Substitutions in a nanobody directed at a Bacteroidetes retropepsin domain

The binder covers a surface of strands, flanking loops and a short helical stretch, where nonpolar and charged side chains lie close together. This surface belongs to a retropepsin domain-containing protein from Bacteroidetes bacterium RIFCSPLOWO2_12_FULL_37_12. Nothing here is measured: all structures and effects on binding are computed.

Target sequence: MKPVIPVKIISLNNTTSEVNAVFDTGSYYTIIRTDKLPPDTQIIKNHKTFRTANKQGGLTIFGETILIIQIGKKRVDDKVLVSAELGSEMLIGAKTMQSWDISIINTNGKTKINVAHDMRDPEITEVD

Starting nanobody sequence: EVQLVESGGGLVQAGGSLRLSCVASGIDISDDILAWYRQPPGNERDWVATIYESLVAYADSVKGRFTVSRDNAKNTLYLQMNSLEPEDTATYYCWDNDNQIWGQGTLVTVSS

Predicted starting complex, target first:
Amino acid sequence: MKPVIPVKIISLNNTTSEVNAVFDTGSYYTIIRTDKLPPDTQIIKNHKTFRTANKQGGLTIFGETILIIQIGKKRVDDKVLVSAELGSEMLIGAKTMQSWDISIINTNGKTKINVAHDMRDPEITEVD
Amino acid sequence: EVQLVESGGGLVQAGGSLRLSCVASGIDISDDILAWYRQPPGNERDWVATIYESLVAYADSVKGRFTVSRDNAKNTLYLQMNSLEPEDTATYYCWDNDNQIWGQGTLVTVSS
Repeated sequence: MKPVIPVKIISLNNTTSEVNAVFDTGSYYTIIRTDKLPPDTQIIKNHKTFRTANKQGGLTIFGETILIIQIGKKRVDDKVLVSAELGSEMLIGAKTMQSWDISIINTNGKTKINVAHDMRDPEITEVD
Repeated sequence: EVQLVESGGGLVQAGGSLRLSCVASGIDISDDILAWYRQPPGNERDWVATIYESLVAYADSVKGRFTVSRDNAKNTLYLQMNSLEPEDTATYYCWDNDNQIWGQGTLVTVSS
């Protein structure tokens, strides 16, 4: 079962929304469902279809934007793809998780998301 | 070798201006998400500005005073800083989100 954590999404216009984000190492890119974007989020539209590791077909991507994702007290940002076809509200992909050293920790039947770095500490100790 | 190199920092009096540059080598940054961050002495690094194609955004503390831009022909990201305040004193870093690369930083000191 992939972890689902409530997160605050902040657009570059400082508008916000709250979503339940699935942390999914099977998706390289972070993807948000169109109806969960903060109000007035600016989107760079494109016409590409991306395939996810998840299944039978790809997702149609409307475009991309940059979102700040607040997980607890930590803030990270990344390019986020926008799709109306996403089944969940938001997927946090492997690229975002690697960029910010975000890990899924399972201890005694509890699942926790650890964010080792954020925008306020951008010197990532390990990238490679 | 892939790297980002910032320059243009220095000592400036409050109310003054500086322009920072970040030159990329070994990669083409033309289509990348680029950002400026700053780290005040003894503090955590804070986001300053982001540019990606037509999207430009600023931290509230610098809106109206700072302008981010890029010159793709020179493979360079810029930060124009106007009306500088002592609170803007920090090491400024550029960040390429697509390639996940930081520059080395350039120090800006704003004296009162």

Numbering is sequential along each chain, with no antibody scheme. Initially, the binder's CDR2 lies against target Leu12, Gln42, Ile44, Glu64 and Ile66, while CDR1 meets target Ile66 and Lys79. CDR3 reaches the target's helical Lys95 and Ser99, and the framework covers its C-terminal loop. Each trial alters the best binder so far, called the template.

In trial 1, p.Leu55Gly yields a binder predicted to grip the target far less firmly than the template. Leu55, in CDR2, rests against target Gln42 and Ile44. Glycine removes that side chain and probably loosens the loop, and the variant cannot be placed reliably.

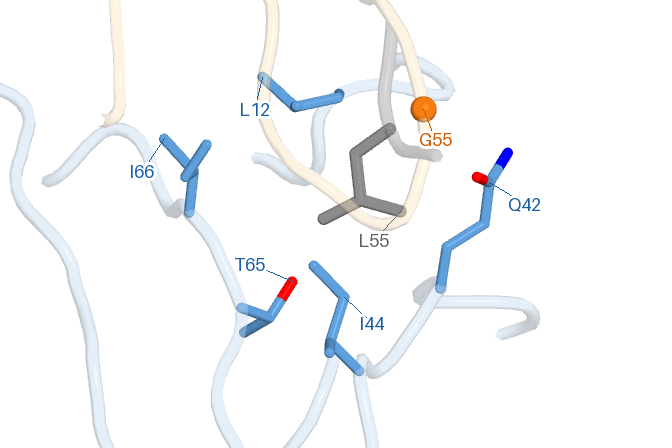
p.Leu55Gly laid onto the template's pose near target Gln42 and Ile44, with the old side chain gray, the new one orange and target residues blue. The close-ups each come from a single predicted structure, whose polar contacts are dashed; a bond that most other predictions lack is treated as absent in the text.

In trial 2, the p.Leu55Tyr variant is expected to show weaker binding than the template. No dependable pose emerges, but a rigid aromatic ring may fit poorly where leucine meets target Gln42 and Ile44.

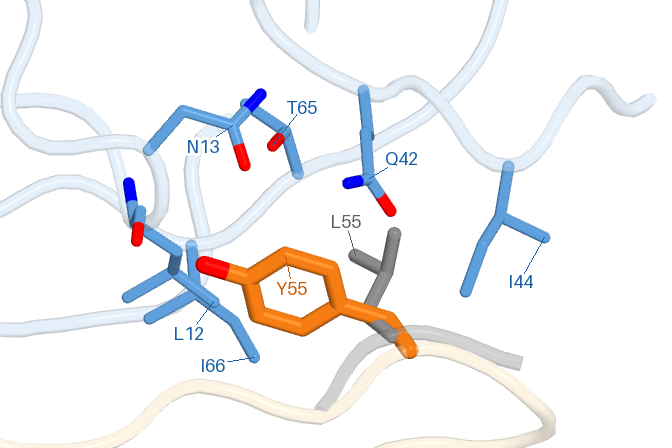
p.Leu55Tyr laid onto the template's pose near target Leu12, Gln42 and Ile44.

For trial 3, p.Glu53Leu + p.Val56Tyr, the interface is predicted to bind better. In CDR2, Leu53 keeps glutamate's contact with target Ile44 while removing a negative charge close to target Glu64. Tyr56 grazes target Leu12, whereas valine has no steady partner, and binder Leu55 now reaches that leucine too. Relief of repulsion is a plausible cause, although neither substitution is tested alone. Both enter the template.

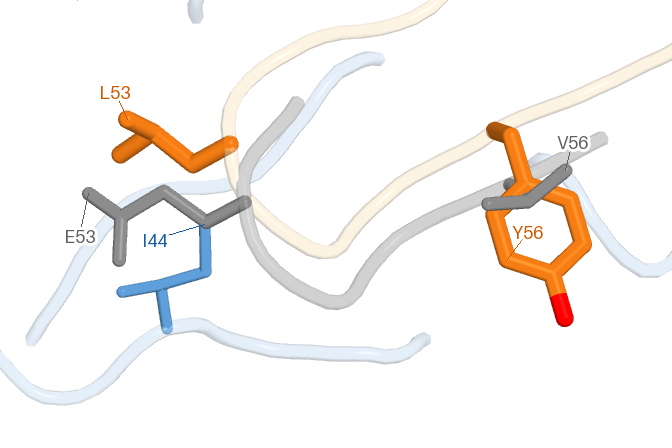
p.Glu53Leu + p.Val56Tyr, with target Ile44.

In trial 4, p.Ser54Arg + p.Ala57Thr gives a much weaker predicted grip. In the template's CDR2, Ser54 only brushes target Ile44, and Ala57 sits against target Leu12. Both replacements are larger and may crowd these leucine and isoleucine partners, but the pose is uncertain and their effects cannot be separated.

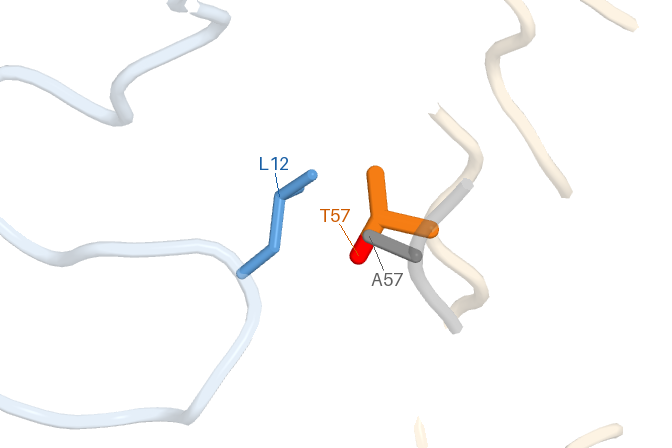
p.Ala57Thr beside target Leu12.

In trial 5, the p.Tyr52Phe variant is expected to bind far more weakly than the template. Tyr52 of CDR2 lies across target Ile44, Glu64, Ile66 and Lys79 and hydrogen-bonds to Glu64. Phenylalanine lacks only the hydroxyl, yet gives no trustworthy pose, suggesting that the bare ring cannot replace the lost bond or reach.

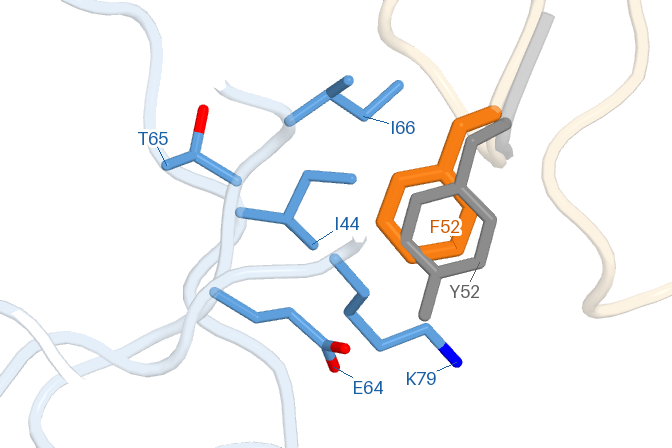
p.Tyr52Phe among target Ile44, Glu64, Ile66 and Lys79.

For trial 6, p.Tyr52Trp + p.Leu55Ile, predicted binding improves. Trp52 retains tyrosine's partners and adds target Thr65, without the hydrogen bond to Glu64. That bond is therefore dispensable here, perhaps because the broader ring compensates. Ile55 keeps target Gln42 and Ile44 but gives up leucine's contacts with Leu12 and Thr65, and binder Tyr56 gains a backbone hydrogen bond to target Gln42. The pair shares the credit and joins the template.

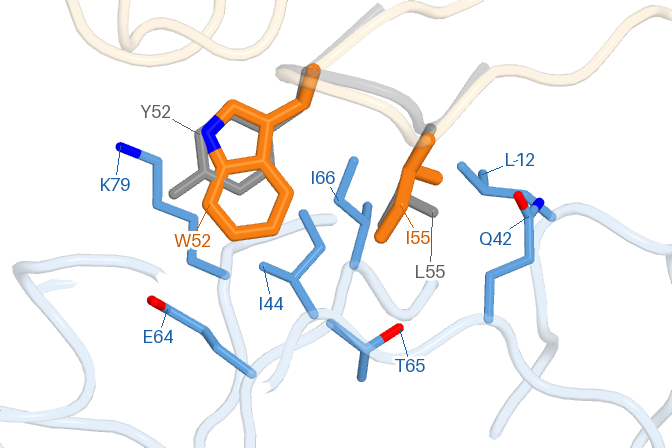
p.Tyr52Trp + p.Leu55Ile near target Gln42, Ile44, Glu64, Thr65 and Ile66.

In trial 7, p.Ile55Val + p.Tyr56His yields a binder modelled to hold the target far less firmly. Valine shortens the side chain facing target Gln42 and Ile44, and histidine replaces the residue with the backbone bond to Gln42. Either could unsettle CDR2, and no credible pose is available to distinguish them.

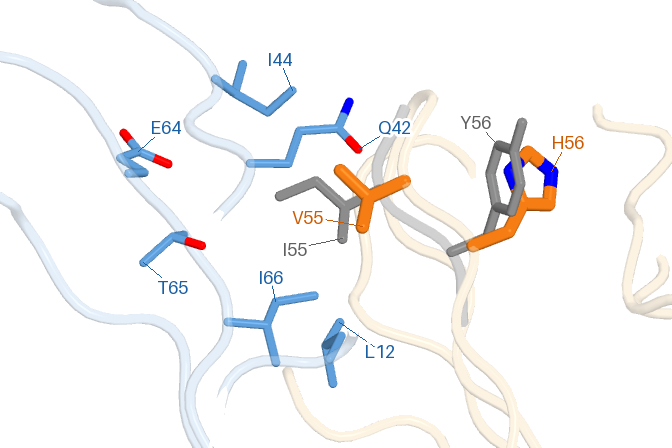
p.Ile55Val + p.Tyr56His near target Leu12, Gln42 and Ile44.

In trial 8, the p.Thr50Gln + p.Ile55Tyr variant is expected to show much weaker binding. Thr50 of CDR2 lightly touches target Leu12 and Ile66, but the variant docks differently: Gln50 meets target Phe62, and Tyr55 leaves Gln42 and Ile44 for His47 and Phe62. The larger side chains apparently do not suit the original arrangement.

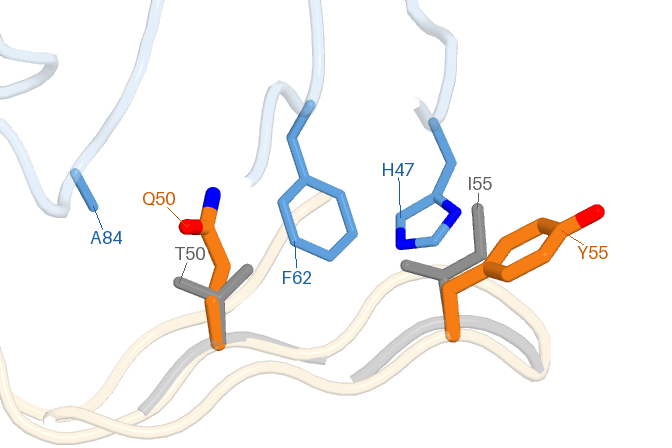
p.Thr50Gln + p.Ile55Tyr with the old binder laid onto the new pose, near target His47, Phe62 and Ala84.

For trial 9, p.Ser54Thr + p.Ile55Val, the interface is computed to bind far worse, and its geometry is unresolved. Threonine adds a methyl group where Ser54 skims target Gln42 and Ile44, while valine removes one against the same residues. Val55 recurs from trial 7, which makes it suspect without isolating it.

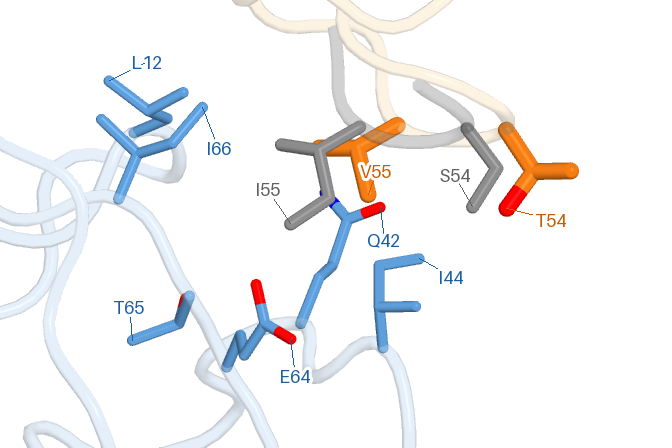
p.Ser54Thr + p.Ile55Val near target Gln42 and Ile44.

In trial 10, p.Ile55Tyr greatly weakens the predicted grip and leaves no reliable pose. Tyrosine alone thus suffices for a loss like that of trial 8. Together with trial 2, this suggests that target Gln42 and Ile44 prefer an aliphatic partner to a ring.

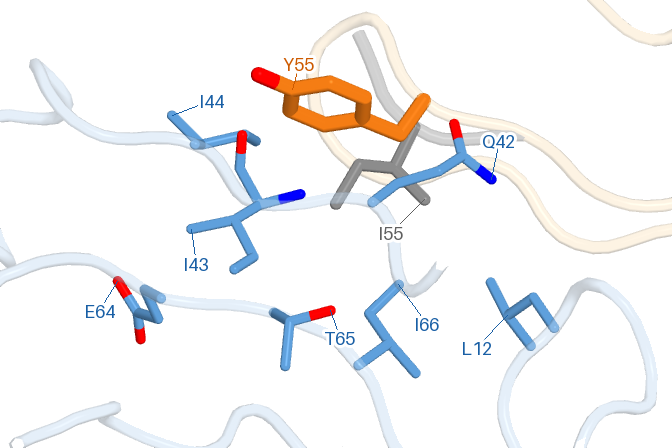
p.Ile55Tyr laid onto the template's pose near target Gln42, Ile43 and Ile44.

In trial 11, the p.Gln100Met variant is expected to bind much more weakly. Gln100 of CDR3 lies against target Ser99, whereas methionine meets target Lys95 in a shifted pose. Binder Tyr37 gains a hydrogen bond to target Asp77 and contact with target Trp100, and binder Trp95 reaches target Ser99. However, binder Asp31 loses its backbone bond to target Lys79, and binder Ile33 and Trp52 part from target Asp78 and Lys79, respectively. These losses along the strand seem to outweigh the gains.

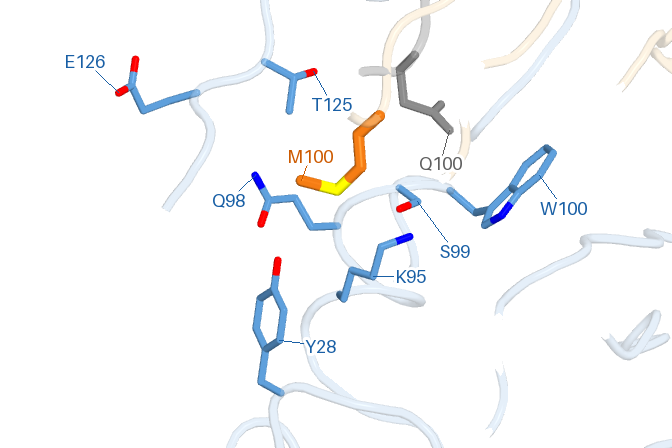
p.Gln100Met near target Lys95, Ser99 and Trp100.

For trial 12, p.Ile55Trp + p.Ala57Phe, predicted binding is far worse. Large rings replace the compact side chains facing target Gln42, Ile44 and Leu12. Crowding at either position is plausible, though the variant has no convincing placement to confirm it.

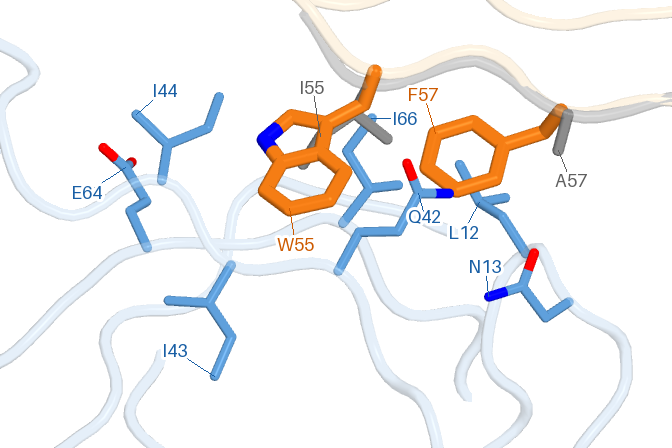
p.Ile55Trp + p.Ala57Phe laid onto the template's pose near target Leu12, Gln42 and Ile44.

In trial 13, p.Ala57Glu yields a binder predicted to grip far less firmly, with no settled pose. A longer, charged side chain replaces the methyl group against target Leu12. With the threonine and phenylalanine variants, this suggests little room there, although only glutamate is tested alone.

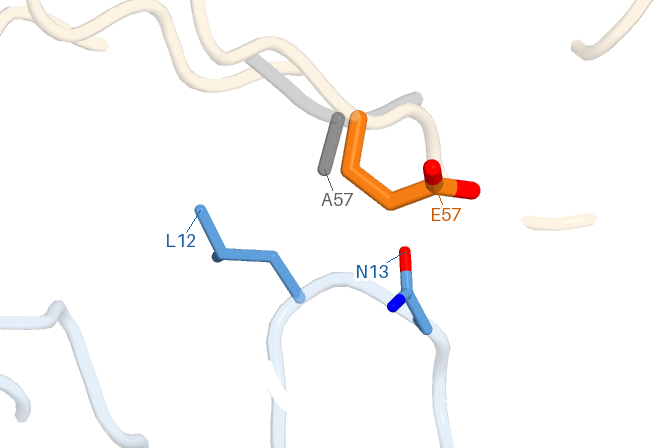
p.Ala57Glu beside target Leu12 and Asn13.

In trial 14, the p.Ile33Tyr + p.Thr50Asp variant is expected to show far weaker binding. Ile33 of CDR1 fits against target Ile66, Asp78 and Lys79, where tyrosine may be too bulky. Aspartate would bring charge toward the nonpolar target Leu12 and Ile66. Without a dependable pose, both explanations remain tentative.

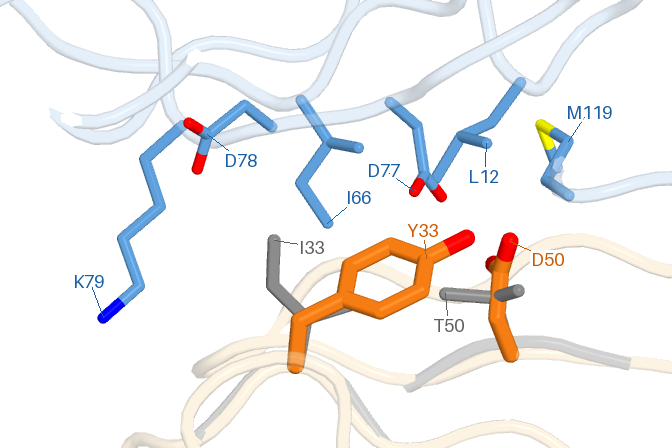
p.Ile33Tyr + p.Thr50Asp laid onto the template's pose near target Leu12, Ile66, Asp78 and Lys79.

For trial 15, p.Tyr56Ile, the interface is predicted to bind better. The backbone hydrogen bond to target Gln42 persists and the residue gains no new partner, so the contacts do not explain the result. Beta-branched isoleucine may favor a suitable backbone shape. Ile56 enters the template.

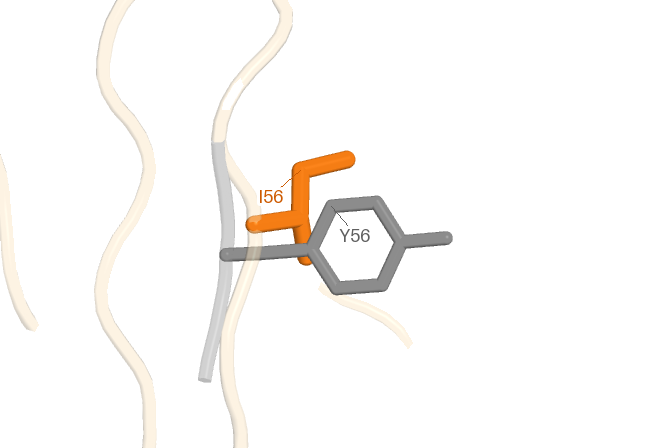
p.Tyr56Ile, with no target residue close enough to be drawn.

In trial 16, p.Gln100Trp produces a much looser predicted grip and no reliable pose. As with methionine, a more hydrophobic residue replaces the glutamine beside target Ser99, suggesting that this helical edge prefers a polar partner.

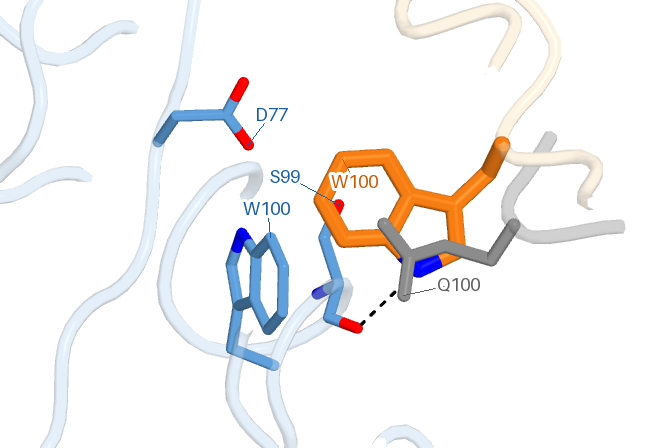
p.Gln100Trp near target Asp77, Ser99 and Trp100.

In trial 17, the p.Ile55Leu + p.Ile56Thr variant is expected to bind far more weakly. Leu55 keeps target Gln42 and Ile44 and adds Leu12, but Thr56 merely grazes Gln42, without the backbone bond. The pose shifts, with binder Trp95 reaching target Pro122 and binder Thr50 leaving target Leu12. Earlier templates accommodate Leu55, so the lost bond is a plausible cause, but neither substitution is isolated.

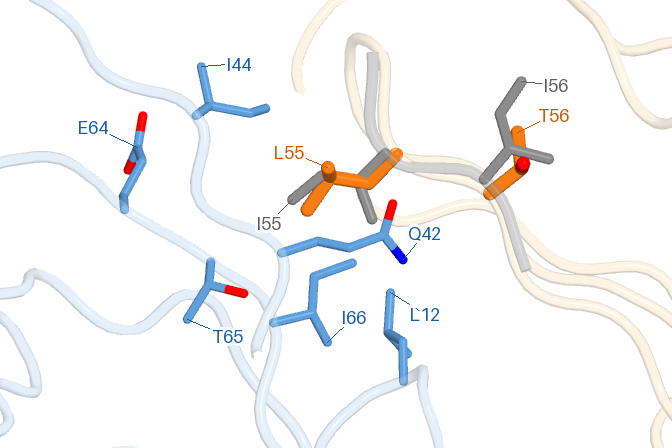
p.Ile55Leu + p.Ile56Thr near target Leu12, Gln42 and Ile44.

The best design overall is that of trial 15, carrying p.Tyr52Trp + p.Glu53Leu + p.Leu55Ile + p.Val56Ile relative to the start. Its predicted binding is far stronger than the starting nanobody's, and confidence in its modelled interface is moderate.

Final sequence: EVQLVESGGGLVQAGGSLRLSCVASGIDISDDILAWYRQPPGNERDWVATIWLSIIAYADSVKGRFTVSRDNAKNTLYLQMNSLEPEDTATYYCWDNDNQIWGQGTLVTVSS

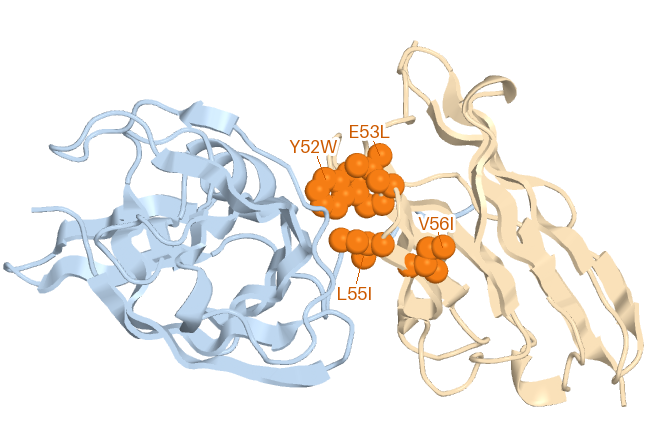
The final complex, with the target pale blue, the binder pale orange and side chains that differ from the start as orange spheres.

The predictions favor a closely fitted, largely nonpolar CDR2. Binder position 52 suits a broad ring, tryptophan, spanning target Ile44, Glu64, Thr65, Ile66 and Lys79. Positions 53 and 55 suit leucine and isoleucine against target Ile44, position 56 an isoleucine with a backbone bond to target Gln42, and positions 50 and 57 small side chains at target Leu12.

Outside CDR2, the favored design keeps Ile33 against the target strands and Gln100 beside target Ser99. Its other contacts are not varied: Asp31 makes a backbone bond and Asp98 a salt bridge with target Lys79, Asn97 hydrogen-bonds to target Asp77, and Trp102 rests against target Pro122. The predictions argue against phenylalanine at binder position 52, shortened or aromatic side chains at 55, bulk or charge at 57, large hydrophobic residues at 100 and, less certainly, negative charge near target Glu64.